Q: What chemical problem does this site on TIS1421-transposase protein A, from the Burkholderia cepacia complex, pose for a nanobody?

A: It mixes oily and charged groups across helices and loops. A binder must cover leucines and a tryptophan while accommodating acids and arginines, which are costly to strip of water. All structures and binding effects here are predicted, not measured.

Q: Take this target: MYISDQVWSAITDYFDQAHARHRGRGRPRVSRRAVLSGIVSVLLEDMPWGDLPTRQFKVSGNTCWRQFREWVQTGTWSEIVDVLKAAWSQYGRIQWATLLTQAATKRIERMEARRPRQEK

And this starting nanobody: EVQLVESGGGLVQPGGSLRLSCTTSTSSPIQIVMGWYRQAPGKQRELVASIFRRGRKDYADSMKGRFTISRDNARNTVFLEMNNLTTEDTAVYYCNAQVFDDDDDFADYWGQGTQVTVSS

Co-folded model of the target and the binder:
């Protein structure tokens, strides 16, 4: 996995400051950590979403794909990547952020090619 | 603790080839990323190539087309095939293993380095 306790703490601190108004809606930040770990593993290891080991990650690849799509569409994904880049840089993992961005861009392009936007 | 043993360095003429190998002492914790770095005298250590557990590869731009990284997970071994070597490739080459397991243990392990000298 790519999301340490320290990296995850940076994610939650950011979202607590930026998105405090959503606290009453979602119960499980733990399941969001599992989903983020799954998304990052799919992207960095360049695996099909369906190949994500559900036993290991405690989430399905389909759940990870749906959450990734939603975060991309709402702009949340770019905020997450910025936090990951800062946190990973502190542990000598800045190359992970570069590769994550490249991999996500390819997946986003595939999503747009399969379901192109109709108009503005 | 993961220990890394490099081999395959040596003296080679310009245009020649070498194959470096690096074996880790254990398969646990999982080495998510393995790679090769190099350091020439008076220069900073730089990435040469890295490879993820599922085979995703990353090369420094200057090494593309000449160097090939590969990985045998069953033997806990990573390889670097270096072709068309020039004197600018003269350096100590270090194996790296990046681990992150369920204990949230974020660590790098390094070999002692193997000298590659390209000289006529």
């Amino acid at each position: 996995m790519y999301i340490s306790d320290q990296v995850w703490s940076a994610i939650t601190d950011y979202f607590d400051q930026a998105h405090a108004r959503h606290r009453g809606r979602g119960r499980p930040r733990v399941s969001r950590r599992a989903v983020l770990s799954g998304i990052v593993s799919v992207l960095l290891e360049d695996m099909p979403w369906g190949d994500l080991p559900t036993r290991q990650f405690k989430v399905s690849g389909n759940t990870c794909w749906r959450q990734f799509r939603e975060w991309v569409q709402t702009g949340t994904w770019s905020e997450i990547v910025d936090v990951l880049k800062a946190a990973w840089s502190q542990y000598g993992r800045i190359q992970w952020a570069t590769l994550l961005t490249q991999a996500a861009t390819k997946r986003i392009e595939r999503m747009e090619a399969r379901r192109p936007r109709q108009e503005k | 603790e993961v220990q890394l043993v490099e081999s395959g360095g040596g003296l080679v003429q310009p245009g020649g080839s070498l194959r470096l190998s690096c074996t880790t002492s254990t398969s646990s914790p999982i080495q998510i990323v393995m790679g090769w770095y190099r350091q020439a005298p008076g220069k900073q250590r730089e990435l040469v190539a890295s490879i993820f557990r599922r085979g995703r590869k990353d090369y420094a731009d200057s090494m593309k087309g000449r160097f090939t990284i590969s990985r045998d997970n069953a033997r806990n071994t990573v390889f670097l095939e270096m072709n068309n070597l020039t004197t600018e490739d003269t350096a100590v080459y270090y194996c790296n293993a990046q681990v992150f397991d369920d204990d949230d243990d974020f660590a790098d392990y390094w070999g002692q380095g193997t000298q590659v000298t390209v000289s006529s």

Numbering each chain sequentially, where do they meet?

A: The binder's CDR1 touches target Met1, Tyr2 and Trp96. CDR2 covers target Leu44 to Met47 and Leu99, while CDR3 reaches the target's N-terminus, Arg93 and Trp96.

Q: Does Arg53Leu, in the binder's CDR2, leave binding unchanged?

A: No, predicted binding goes up. Arginine forms a salt bridge with target Glu45, which leucine only grazes, but binder Phe52 now packs against that glutamate. Exposed salt bridges often earn little, which may explain why this one is dispensable. This becomes the running best.

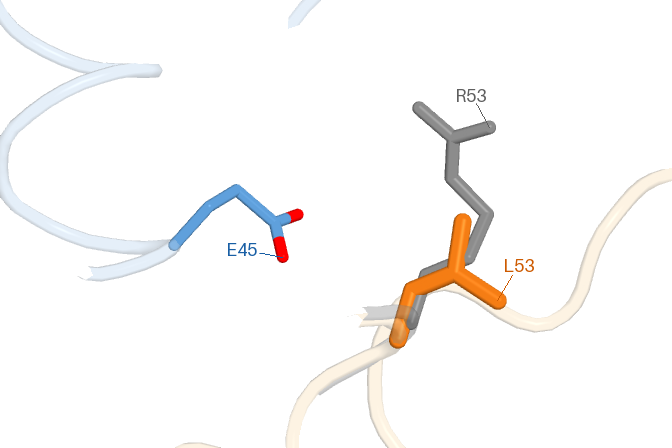
Arg53Leu beside target Glu45, with the old side chain gray, the new one orange and target residues blue. Here and below, any dashes link polar atoms that lie close in one sampled model; the description keeps to bonds found in a majority of the models.

Q: Do Phe52Tyr, Leu53Ile and, in CDR3, Asp105Ser bring about stronger binding than the running best?

A: No, predicted binding weakens sharply. Phe52 rests on target Tyr2, Leu44, Glu45 and Leu99, while the other two positions make only glancing contact. The variant has no reliable pose, so the cause stays open.

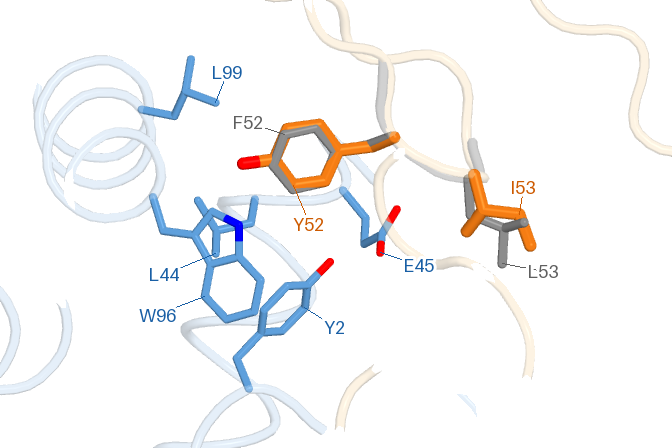
Phe52Tyr and Leu53Ile overlaid on the earlier pose, near target Tyr2, Leu44 and Glu45.

Q: Characterise the outcome of Arg56Asn in CDR2 with Phe100Glu in CDR3.

A: Impaired binding is predicted. Arg56 hydrogen-bonds to the backbone of target Leu43 and lies against Asp46 and Leu99; Phe100 covers target Met1 and Ser4. Both replacements offer less surface, but the pose is too uncertain to show what matters.

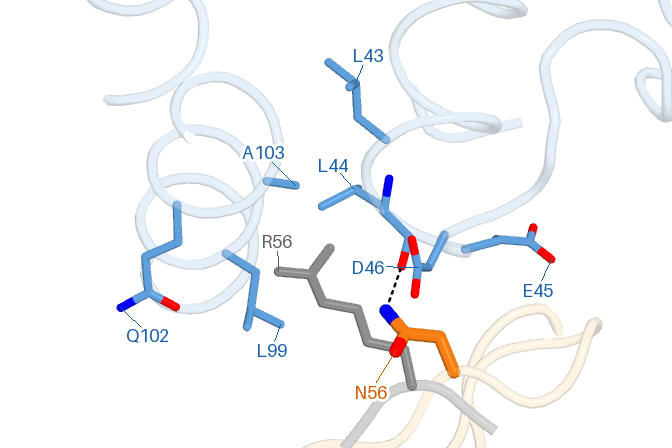
Arg56Asn near target Leu43, Asp46 and Leu99.

Q: Do Phe52Tyr, Arg54Asp and Arg56Trp, all in CDR2, damage the interface?

A: Yes, binding likely suffers badly, and no dependable pose emerges. Arg54 lies against target Glu45 and Met47, so aspartate could bring repulsion. Tryptophan also replaces a flexible hydrogen-bond donor with a bulky ring. No single change can be blamed.

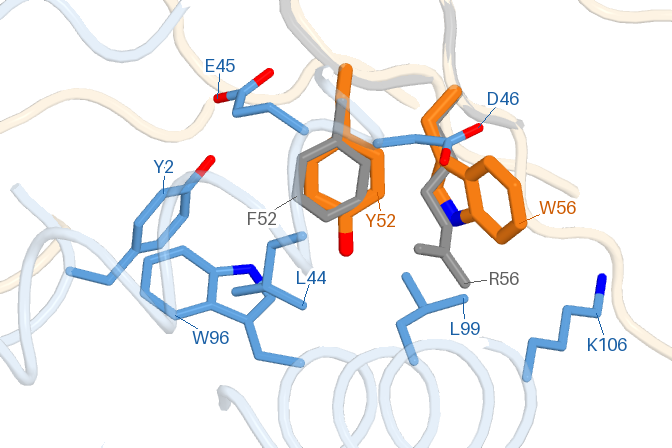
Phe52Tyr and Arg56Trp superimposed on the earlier pose, near target Leu44, Asp46 and Leu99.

Q: Are Arg56Asn, Asp58Leu and Phe100Glu tolerated without loss of affinity?

A: Yes, and predicted affinity even improves. Binder position 58, in CDR2, moves from target Leu99 to Gln95 and Thr98. Asn56 hydrogen-bonds to the target's Leu44 backbone, and Glu100 still touches Met1. Only Asp58Leu separates this from round three, so it makes the difference in this combination, probably because leucine is cheaper to bury than a charge. All three carry forward.

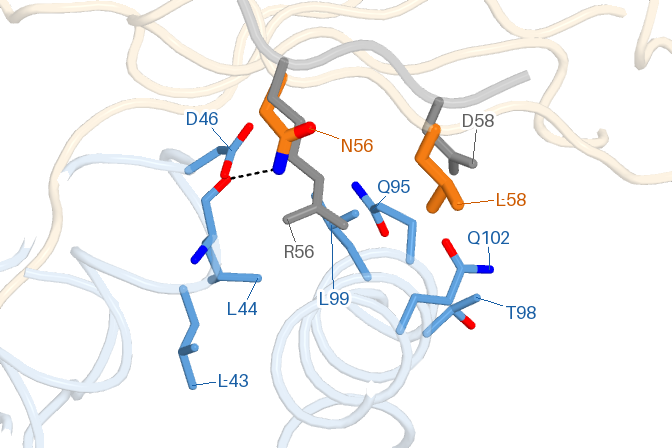
Arg56Asn and Asp58Leu near target Leu44, Gln95 and Thr98.

Q: Is a variant with Asn56Arg, Glu100Phe and Phe106Leu going to bind worse?

A: Yes, much worse in the model, with no trustworthy pose. Two changes restore starting residues. The third removes a CDR3 ring that touches target Ser4, Val7, Tyr91, Arg93 and Trp96. Their effects cannot be separated.

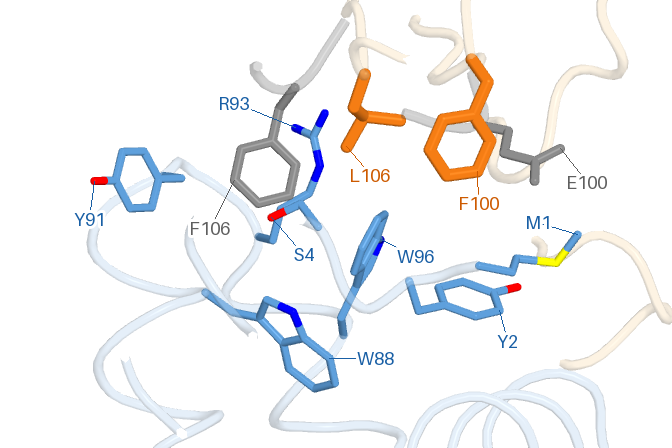
Phe106Leu and Glu100Phe placed on the earlier pose, near target Met1, Tyr91 and Trp96.

Q: Does Gln98Trp, in CDR3, leave binding unchanged?

A: Yes, about unchanged in the prediction. Glutamine hydrogen-bonds to target Gln95 and Trp96. Tryptophan gives up those bonds, keeps contact with Arg93 and packs against Trp96, plausibly an even trade. The binder keeps Gln98.

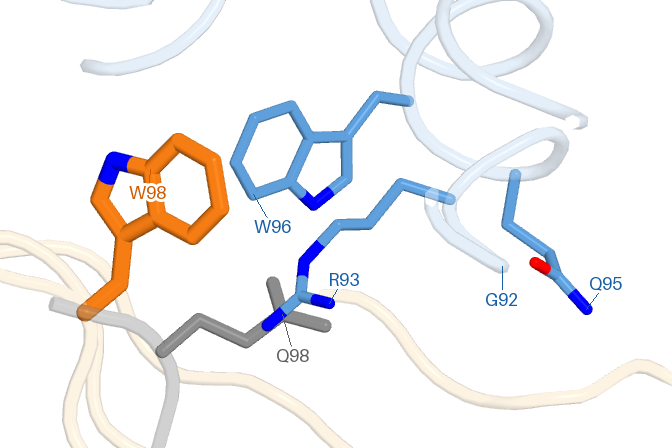
Gln98Trp near target Arg93, Gln95 and Trp96.

Q: Do Val33Trp in CDR1 and Phe106Gln strengthen binding over the running best?

A: No, computed binding weakens greatly. Both original residues touch target Trp96. Tryptophan may crowd that spot, and glutamine puts a polar amide there, but without a credible pose these remain guesses.

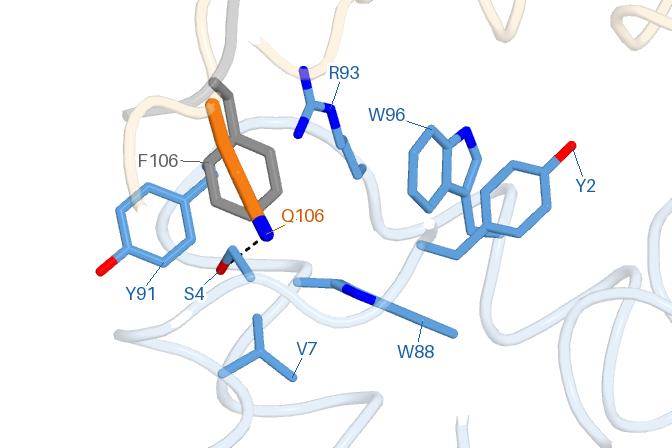
Phe106Gln near target Tyr91, Arg93 and Trp96.

Q: Characterise the outcome of Phe52Tyr alone.

A: Severely impaired binding is predicted. The ring keeps target Tyr2, Leu44, Trp96 and Leu99 and adds Glu45, while binder Gln98 loses its bond to Gln95. The contacts hardly explain so large a drop. A hydroxyl may be costly in this oily patch, which would also fit rounds two and four.

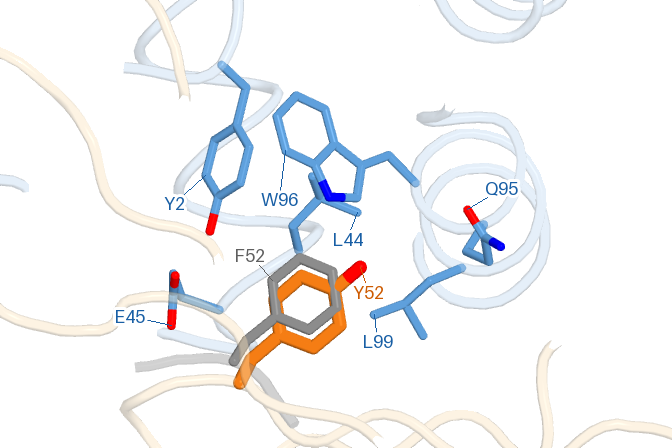
Phe52Tyr among target Tyr2, Leu44, Trp96 and Leu99.

Q: Does Phe106Val damage the interface?

A: No, binding likely holds. Of the phenylalanine's broad footprint, valine keeps only target Arg93. The ring therefore seems to contribute less than its contacts suggest, and its loss alone probably does not explain rounds six and eight. The running best stands.

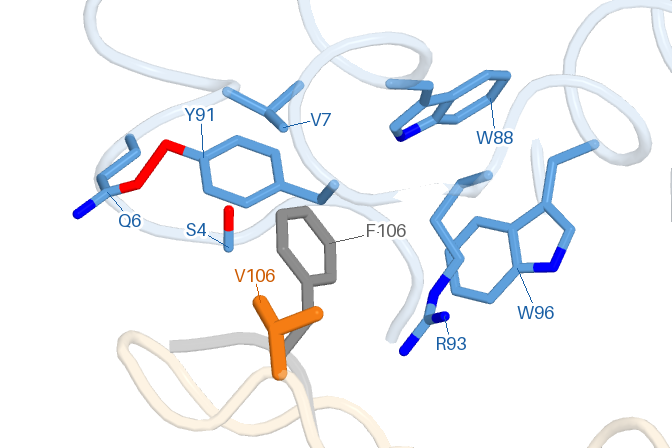
Phe106Val near target Tyr91, Arg93 and Trp96.

Q: Is Leu58His tolerated without loss of affinity?

A: No, much predicted affinity is lost. Histidine leaves target Gln95 and Thr98 for Leu99, as the original aspartate did, and binder Gln98 loses its bond to Gln95. This spot appears to prefer an aliphatic side chain to a polar one.

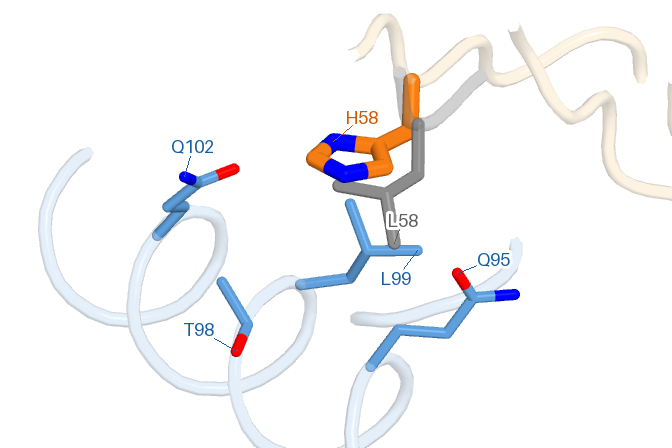
Leu58His near target Gln95, Thr98 and Leu99.

Q: Is the variant with Val33Thr and Gln98Ala going to bind worse?

A: Yes, far worse by prediction, and its placement is uncertain. Threonine adds polarity where valine meets target Trp96, while alanine offers neither glutamine's hydrogen bonds nor tryptophan's packing. Either could be responsible.

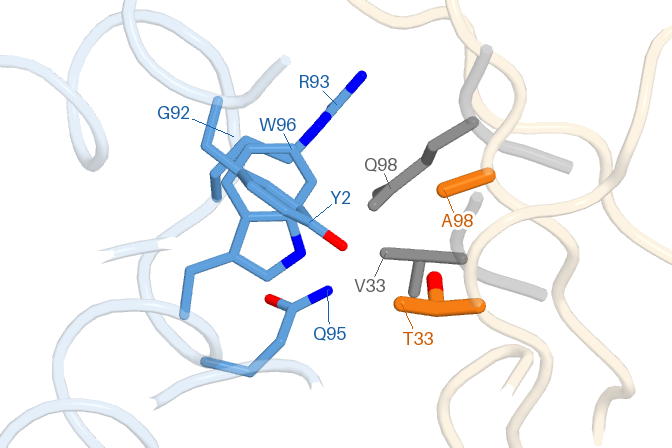
Gln98Ala and Val33Thr near target Arg93, Gln95 and Trp96.

Q: Do Asp103Ser, Asp105Asn and Phe106Val, all in CDR3, leave binding unchanged?

A: No, modelled binding goes up. Val106 packs against target Arg93 and Trp96, and its backbone hydrogen-bonds to Arg93. Positions 103 and 105 only brush the target, before and after. Since valine alone is neutral, shedding negative charge near target Asp5 may help, perhaps together with it. All three are kept.

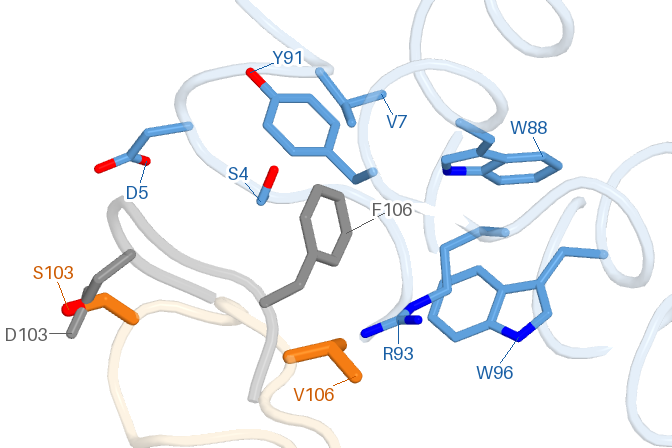
Phe106Val and Asp103Ser near target Asp5, Arg93 and Trp96.

Q: Do Pro29Phe and Ile30Ser in CDR1, with Asp104Ser, bring about stronger binding?

A: No, predicted binding roughly matches the running best, which stays. Neither CDR1 position makes lasting contact, and either residue at 104 merely skims target Met1, Ile3, Ser4 and Arg33. Removing another acid brings no evident gain in this combination.

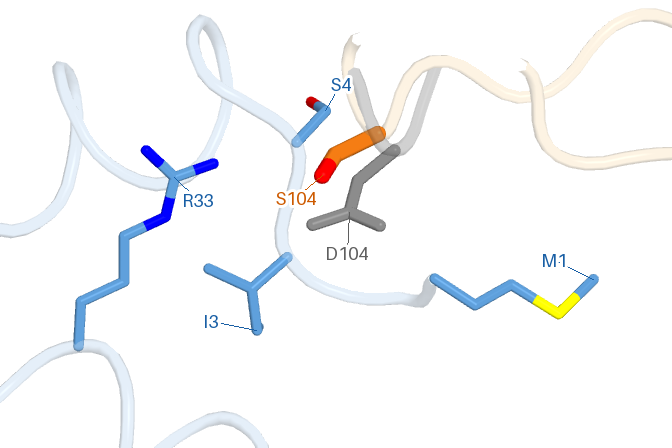
Asp104Ser near target Met1, Ser4 and Arg33.

Q: Characterise the outcome of Ile32Ser in CDR1 with Ser103His.

A: Improved binding is predicted. Position 32 gives up packing on target Tyr2 and only grazes Met1, while His103 makes no stable contact. Binder Val33 shifts from Trp96 to Met1 and Tyr2, and binder Leu53 gains Met1. The smaller serine may let its neighbours settle, though neither change is isolated. Both carry forward.

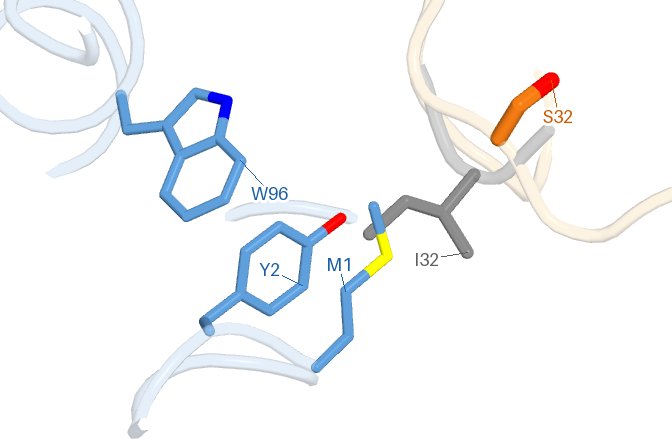
Ile32Ser near target Met1, Tyr2 and Trp96.

Q: Do Ser32Thr, Asn56Asp and Asp104Ile damage the interface?

A: Yes, binding likely suffers heavily, with no convincing pose. Asn56 hydrogen-bonds to the target's Leu44 backbone beside Glu45 and Asp46. Aspartate's side chain cannot donate that bond and adds charge among acids. It is a plausible but unproven cause, since the other two positions make little contact.

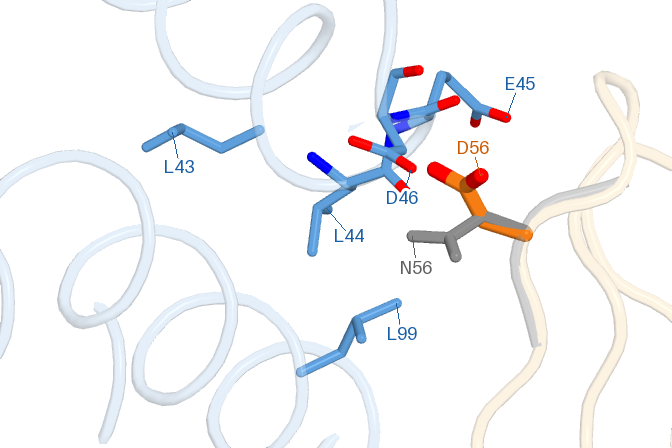
Asn56Asp mapped onto the earlier pose, near target Leu44, Glu45 and Asp46.

Q: Are Ser50Leu and Lys57Leu in CDR2, with Val106Ile, tolerated without loss of affinity?

A: No, predicted affinity falls. Leu50 packs more closely on target Gln95, and position 57 still just brushes Leu99. Ile106 leaves target Met1, Arg93 and Trp96 for Gln6 and Tyr91, losing its backbone bond, and binder Gln98 loses its bond to Gln95. The new contacts apparently fail to compensate.

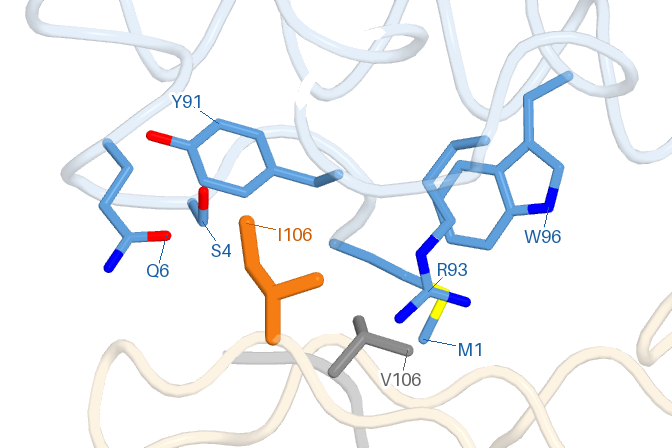
Val106Ile near target Gln6, Tyr91, Arg93 and Trp96.

Q: Which design is best overall?

A: The one from round fifteen, predicted to bind far better than the start, with a confidently modelled interface. It carries Ile32Ser, Arg53Leu, Arg56Asn, Asp58Leu, Phe100Glu, Asp103His, Asp105Asn and Phe106Val.

Its sequence is: EVQLVESGGGLVQPGGSLRLSCTTSTSSPIQSVMGWYRQAPGKQRELVASIFLRGNKLYADSMKGRFTISRDNARNTVFLEMNNLTTEDTAVYYCNAQVEDDHDNVADYWGQGTQVTVSS

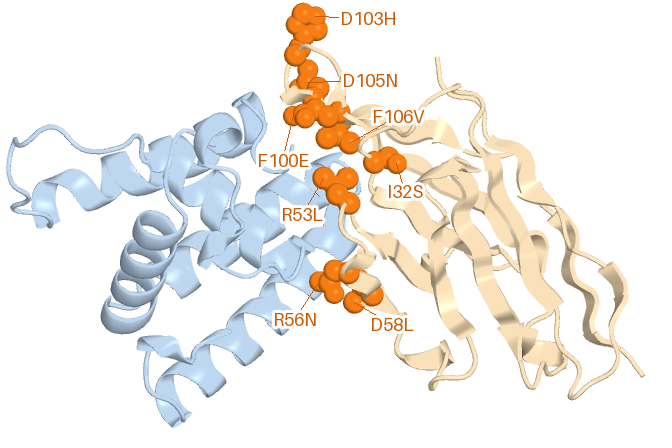
The final complex, with the target pale blue, the binder pale orange and side chains differing from the start as orange spheres.

Q: What does this target want from a binder?

A: The predictions favor a nonpolar core: binder Phe52 against target Tyr2, Leu44, Trp96 and Leu99, Leu58 against Gln95 and Thr98, and Val33 against Met1 and Tyr2. Leucine also beats arginine at binder position 53.

Polar contacts surround that core. Binder Asn56 bonds to the target's Leu44 backbone, Arg54 pairs with Asp51, and Asp108 with Arg93, though none is tested alone. Near target Arg93 and Trp96, binder position 98 accepts glutamine or tryptophan, and valine suffices at 106, alongside a less acidic CDR3.

The predictions argue most clearly against tyrosine at binder position 52 and histidine at 58. On evidence from combined changes only, they also discourage acids at 54 or 56, tryptophan or threonine at 33, and alanine at 98.